Substitutions in a minibinder against a ParB/Srx family protein

The target was a ParB/Srx family N-terminal domain-containing protein from Enterobacterales, possibly represented here by a single domain. All structures and binding effects described below were predicted by computation, and none was measured.

Target sequence: MYSPYSEIYLQERQQKDKYEGIGMEYEGMPEDKWPKLYIKWDLRPENFHYSLDGENADSVLKLYKNGFSIGKASIGDIYENLFKNSIVGNSNDFWNVCDKRKACGVLGRWKEKELITPPIIRPYNNELIIAGGNHRFNVARLAGTKEITFITPTEDVDKISSIIPNVSWLPD

Starting binder sequence: MTEEERKEVVKLLEKLKKAFPEKAKFYEPLIKAVKDHPFDQPLAELLRSILNFQKDAGDEEVKEVIKKLLEIIK

Here is the predicted structure of the unmutated complex.
């Protein structure tokens, strides 16, 4: 008897390798040399666990018992309110600090019009943190995205609204 | 997190700061946050997010330090 989780894991690894391979052509390049990116977000709640590296769906449900709310905000508003010393600067800074394979995977996926789940943004000491999805956040930012979709535990909605008052929230 | 684990996290973050002086802006407030605040879920998420973001950035010694940090903070 074999495990269906072993087959799912192998299929997911093959997809990661595919898009990382597509993105590797652009590794280390400034954003003006990147391909055209089709930046679109996967808003299906059953997929949100993919924004937390190494977590499965059951673990995410235990960690965030009330689920996630979906927000839209100026990427500049989020960036200006980030916990200041987690801020990544230009594309050279990004390539020097990131996991290059994951960054290439983001580039590959959006080059190929694949959806990526939104970054997880949470409040911390009246600032914002990217609890998951740093690569997708920074690729979108460097590519010139003005408005970003993000997710947050539902209990954090009011605090985030106080930090970035122009945020809008999608209906359930 | 035990006090001994907290001290070890601070020690390892100081090593990362020395290894990446151009990134001192990433490590100084993390070190301060670990020292000055209860080690709660948002702080753990912040550290994990930054460490996973950077885990392939350095030489083998730096990668080992990041791996050890990720094991401590779970």
């Amino acid at each position: 008897m074999y495990s269906p989780y072993s087959e799912i894991y192998l299929q997911e690894r093959q997809q990661k390798d595919k898009y990382e391979g597509i993105g590797m052509e652009y590794e280390g390049m400034p954003e003006d040399k990147w391909p055209k990116l089709y930046i679109k977000w996967d808003l299906r709640p059953e997929n949100f666990h993919y924004s937390l590296d190494g977590e499965n769906a059951d673990s995410v449900l235990k960690l965030y018992k009330n689920g996630f709310s979906i927000g839209k905000a100026s990427i500049g508003d989020i960036y200006e309110n980030l916990f200041k010393n987690s801020i990544v600067g230009n594309s050279n800074d990004f390539w020097n600090v990131c996991d290059k394979r994951k960054a290439c995977g983001v580039l590959g996926r959006w080059k190929e019009k694949e959806l990526i789940t939104p970054p997880i943004i949470r409040p911390y000491n009246n600032e914002l943190i990217i609890a998951g999805g740093n690569h997708r956040f920074n690729v979108a930012r460097l590519a010139g995205t003005k408005e970003i979709t993000f997710i947050t535990p539902t209990e954090d909605v009011d605090k985030i609204s106080s930090i970035i008052p122009n945020v809008s929230w999608l209906p359930d | 997190m035990t006090e001994e684990e907290r001290k070890e996290v601070v020690k390892l973050l100081e090593k990362l700061k020395k290894a990446f002086p151009e990134k001192a802006k990433f490590y100084e407030p993390l070190i301060k946050a670990v020292k000055d605040h209860p080690f709660d879920q948002p702080l753990a998420e912040l550290l994990r997010s930054i460490l996973n973001f950077q885990k392939d950035a350095g030489d083998e010694e730096v990668k080992e330090v990041i791996k050890k940090l990720l094991e401590i903070i779970k």

The site on the target combined a strand surface (Arg122 to Tyr124 and Ile129 to Gly132), a loop from Phe83 to Val88, and helical residues including Phe94, Val97, Asn134 and His135. The 74-residue binder met it mainly through its third helix. Each step altered the incumbent, meaning the best design so far, and was judged against it.

The first step, K25E, reversed the charge of binder Lys25, a second-helix residue with no steady target contact. The predicted effect was negative. The variant could not be placed reliably on the target, so contacts offered no explanation, and the starting design remained the incumbent.

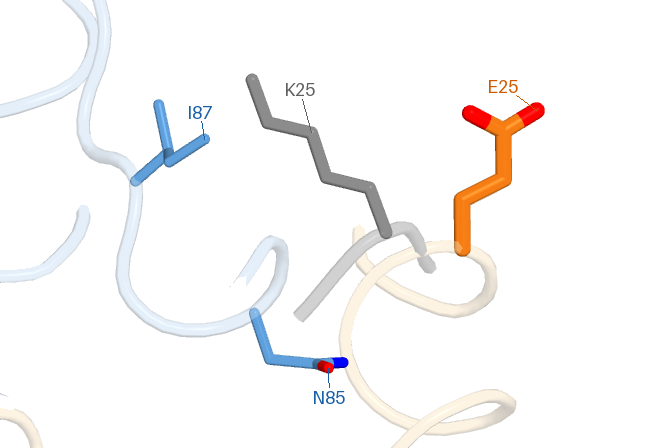
K25E near target Asn85 and Ile87, with the old side chain in gray, the new one in orange and target residues in blue. Only one of the repeated predictions is pictured each time, with dashes for its possible hydrogen bonds; the text counts only contacts that most of the models share.

F53V replaced Phe53 in the binder's third helix. Its ring lay among target Val88, Phe94, Val97, Cys98, Asn134 and His135, and its backbone hydrogen-bonded to that of target Asp99. This too had a negative predicted effect. No dependable binding arrangement emerged, perhaps because valine was too small to fill the ring's space.

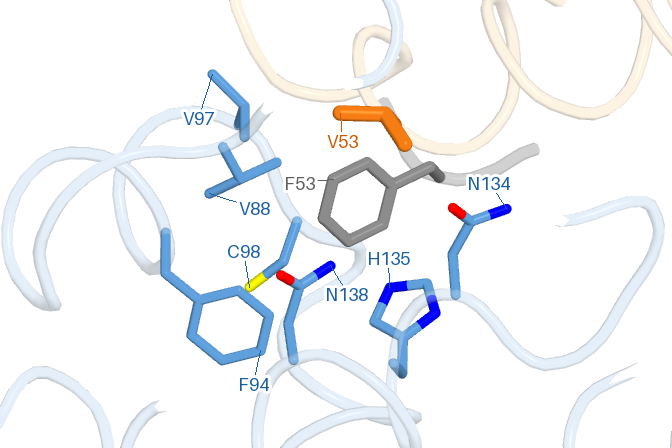
F53V with target Val88, Phe94, Val97, Cys98, Asn134, His135 and Asn138.

A33L enlarged binder Ala33, which only grazed target Tyr124 from the second helix. The predicted effect was about neutral. Leucine reached target Phe83, but binder Leu46 lost contact with target Tyr124, so gains and losses may have cancelled. The substitution was not kept.

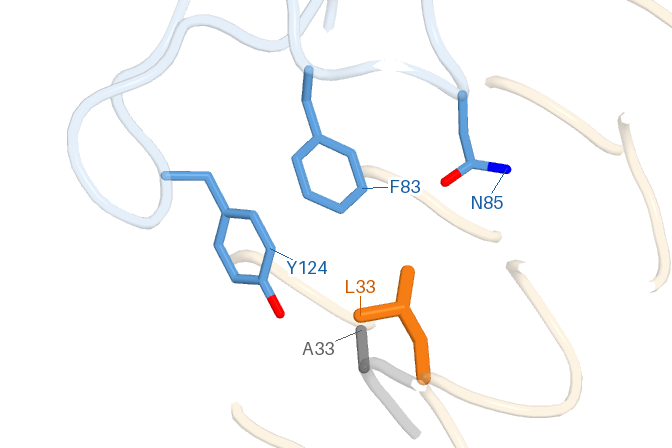
A33L with target Phe83, Asn85 and Tyr124.

Q54M changed binder Gln54, a third-helix residue resting against target Val97. Here the predicted effect was positive, and the variant became the incumbent. Methionine touched the same valine, and its nonpolar chain probably suited that partner better than an amide did. Elsewhere, binder Phe26 reached target Val97 and binder Arg48 formed a salt bridge with target Glu55, while binder Lys23 lost its hydrogen bond to the backbone of target Asn96.

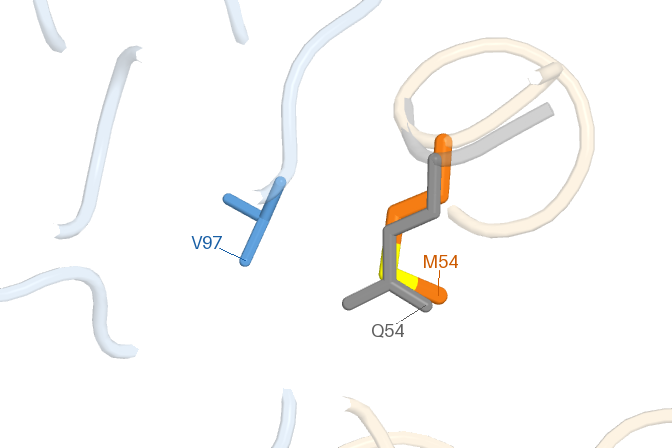
Q54M with target Val97.

The next step was K23Q+P42I. Binder Lys23, in a loop, touched target Val97, while binder Pro42, in the third helix, only brushed target Arg122, Pro123, Tyr124 and Ile129. Together they had a positive predicted effect, and both were carried forward. Binder Gln23 now met target Ile87, and binder Ile42 settled against target Arg122, Tyr124 and Ile129. Binder Phe26 moved from target Val97 to Ile87, and binder Gln41 reached target Leu63. Fuller coverage of the strands and loop may have helped, but neither substitution was tested alone.

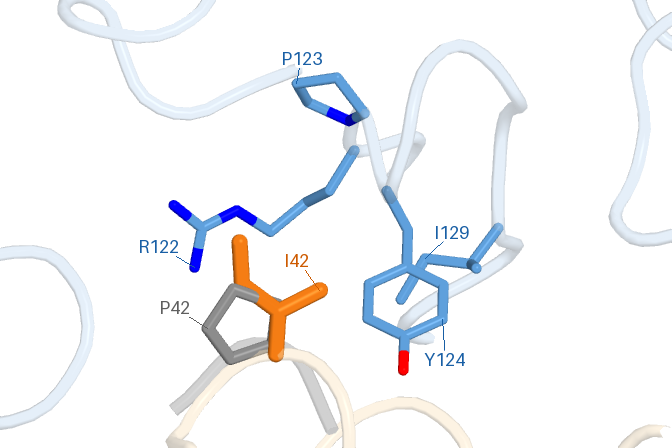
P42I with target Arg122, Pro123, Tyr124 and Ile129.

P29S replaced binder Pro29, a second-helix residue in marginal contact with target Phe83 and Lys84. Predicted binding hardly changed, and proline stayed. Serine made fuller contact with both, and binder Leu30 reached target Phe83, but these extra contacts evidently added little.

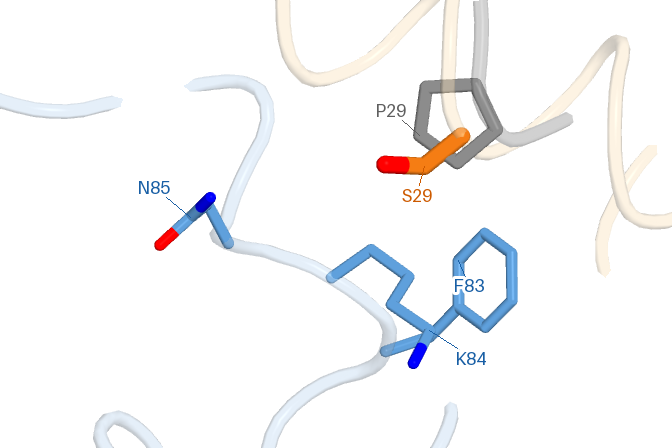
P29S with target Phe83, Lys84 and Asn85.

E45W removed binder Glu45, which reached from the third helix to lie against target Tyr64, hydrogen-bond to it and form a salt bridge with target Arg122. The predicted effect was strongly negative, and the incumbent stood. Tryptophan touched target Tyr64, Arg122 and Ala131 but made neither polar bond, and binder Gln41 left target Leu63. Bulk apparently could not replace a well-placed carboxylate.

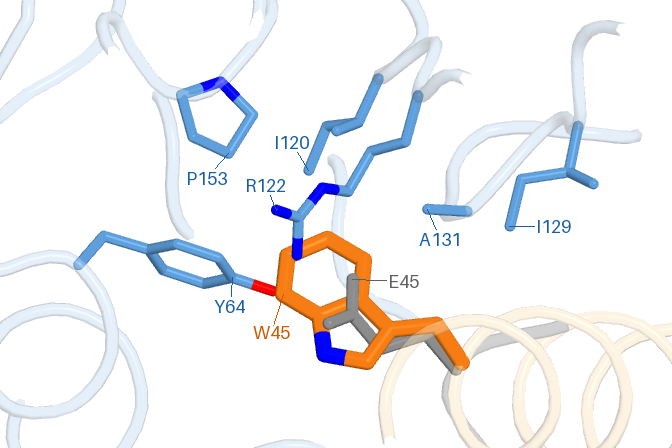
E45W with target Tyr64, Arg122, Ile129 and Ala131.

N52T exchanged binder Asn52, a third-helix residue touching target Asp53, for another small polar residue. There was essentially no predicted effect, and asparagine was retained. Threonine kept that contact, suggesting that either side chain could serve, although binder Ile42 lost touch with target Ile129.

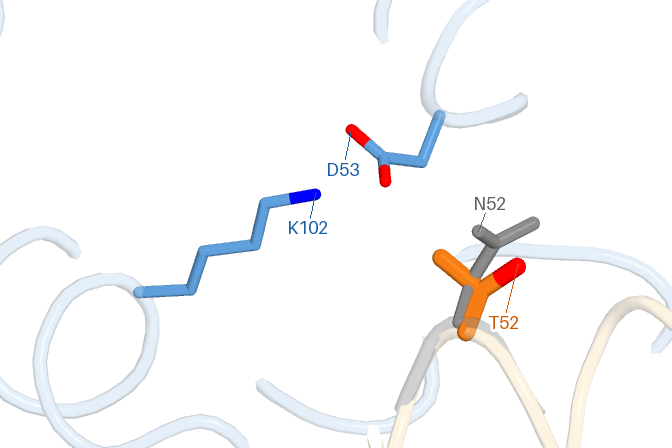
N52T with target Asp53 and Lys102.

L46I swapped binder Leu46, which lay against target Phe83 and Ile129 from the third helix, for its isomer. A large negative effect was predicted, so leucine stayed. Isoleucine kept both partners and added target Tyr124, but binder Ile42 lost target Arg122 and Ile129, and binder Leu43 lost target Tyr124. Branching closer to the backbone may have disturbed how the neighboring turn sat on the strands.

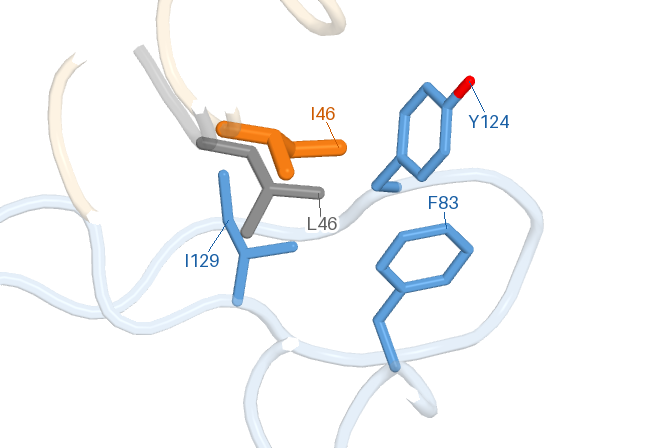
L46I with target Phe83, Tyr124 and Ile129.

E45L returned to binder Glu45, the partner of target Tyr64 and Arg122. Its predicted effect was negative, and it was dropped. Leucine turned to target Leu63 and Ala131 instead, while binder Ile42 and Leu43 lost target Arg122 and Tyr124, respectively. Nonpolar contact again seemed a poor trade for the hydrogen bond and salt bridge.

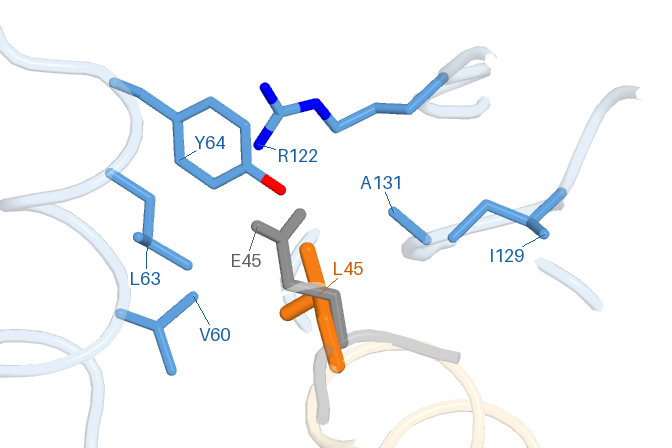
E45L with target Leu63, Tyr64, Arg122 and Ala131.

E45M put a flexible, uncharged chain in place of the same glutamate. The predicted effect proved strongly negative, leaving the incumbent unchanged. Methionine still reached target Tyr64 and Arg122 but formed no polar bond with either, and binder Gln41 lost target Leu63. Reach alone was apparently insufficient.

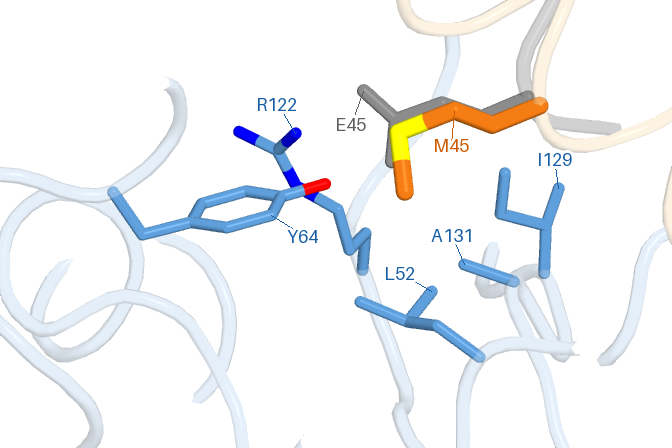
E45M with target Tyr64, Arg122, Ile129 and Ala131.

F26K replaced binder Phe26, whose ring leaned from the second helix onto target Asn85 and Ile87. The prediction showed a negative effect, and phenylalanine stayed. Lysine touched target Lys84, Asn85 and Ile87, with hydrogen bonds to the latter two, while binder Phe53 lost target Ile87 and binder Ile42 lost target Ile129. The new bonds may not have repaid the loss of a nonpolar ring, particularly with a positive charge now close to target Lys84.

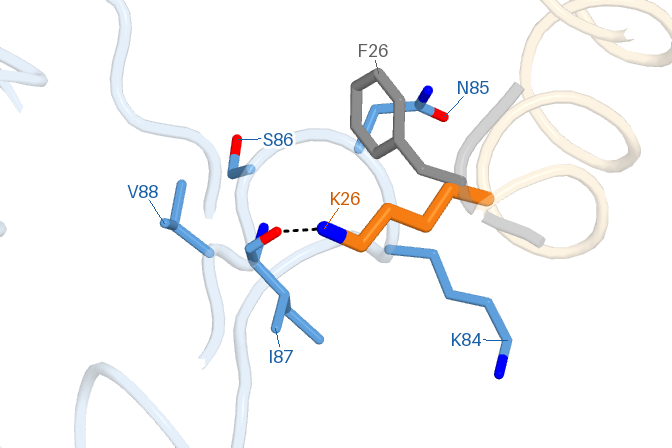
F26K with the target loop from Lys84 to Val88.

F26Y+F53N changed two binder rings at once: Phe26, against target Asn85 and Ile87, and Phe53, in the largely nonpolar pocket around target Phe94. For the pair, the predicted effect was strongly negative, and neither was kept. The binder shifted. Its Tyr26 touched target Val97 and made a backbone hydrogen bond to target Asn85, while its Asn53 abandoned the pocket and hydrogen-bonded to target Lys102. Binder Ser49 lost its hydrogen bond to the backbone of target Ile130. An emptied pocket would agree with the F53V result, though the tyrosine's share could not be separated.

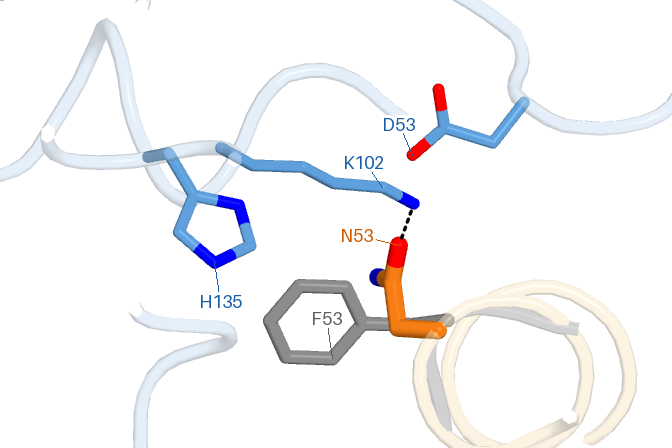
F53N with target Asp53, Lys102 and His135, showing the old binder laid onto the new pose.

E45D shortened binder Glu45 by one carbon, leaving its charge to face target Tyr64 and Arg122. The predicted effect was large and negative, so glutamate remained. Aspartate preserved both the hydrogen bond and the salt bridge, but lay against target Ala131 rather than Tyr64. Binder Gln41 lost target Leu63, and binder Phe53 lost target Ile87. The shorter chain may have made its bonds at the expense of the surrounding fit. Taken together, the variants here suggested that length and charge both mattered.

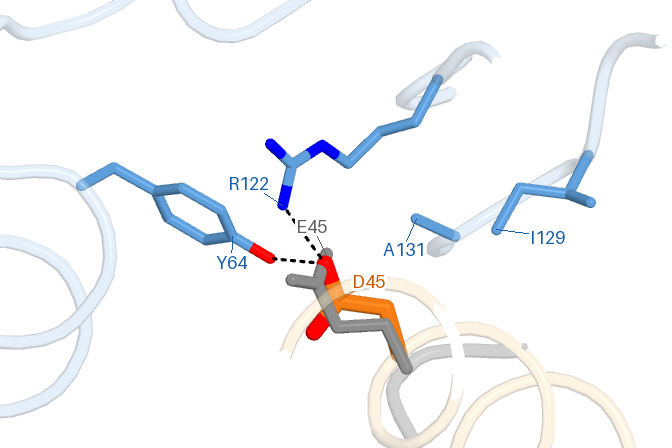
E45D with target Tyr64, Arg122, Ile129 and Ala131.

Y27F removed the hydroxyl from binder Tyr27, a second-helix residue that only skimmed target Ile87. A positive effect was predicted, making this variant the incumbent. Phenylalanine rested against the isoleucine, and binder Gln23 gained a hydrogen bond to target Asp93. Without its hydroxyl, the ring could probably settle more easily onto a nonpolar partner.

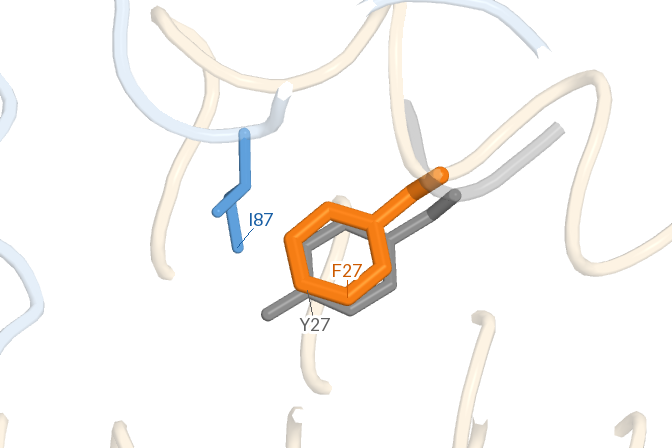
Y27F with target Ile87.

The best design overall carried K23Q+Y27F+P42I+Q54M. Its predicted binding was far better than that of the starting design, and its interface was modelled with confidence.

Final binder sequence: MTEEERKEVVKLLEKLKKAFPEQAKFFEPLIKAVKDHPFDQILAELLRSILNFMKDAGDEEVKEVIKKLLEIIK

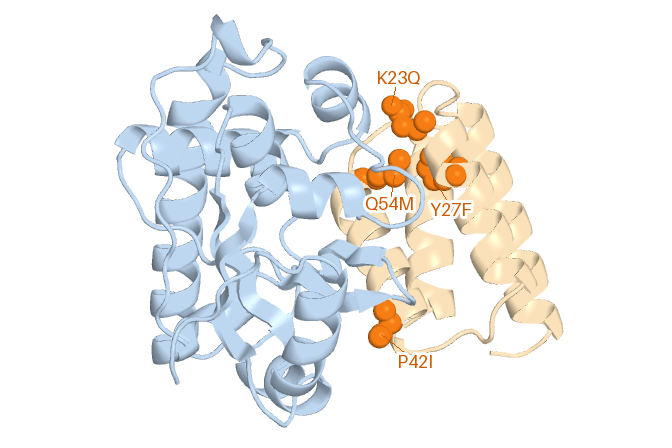
The final complex, with the target in pale blue, the binder in pale orange and side chains that differ from the start as orange spheres.

The predictions favored an interface carried by the binder's third helix, with phenylalanine at 53 filling the pocket around target Phe94, leucine at 46 against target Phe83 and Ile129, and glutamate at 45 engaging target Tyr64 and Arg122. Binder Ser49 hydrogen-bonded to target Ile130 and Asn134 but was never varied. Around target Ile87 and Val97, the predictions favored nonpolar side chains, namely phenylalanine at binder positions 26 and 27 and methionine at 54. Glutamine at 23 and isoleucine at 42 were supported only as a pair, and the changes tried at 29, 33 and 52 made little difference. The predictions argued against a small side chain at 53, isoleucine at 46, a shorter or uncharged one at 45, lysine at 26 and glutamate at 25.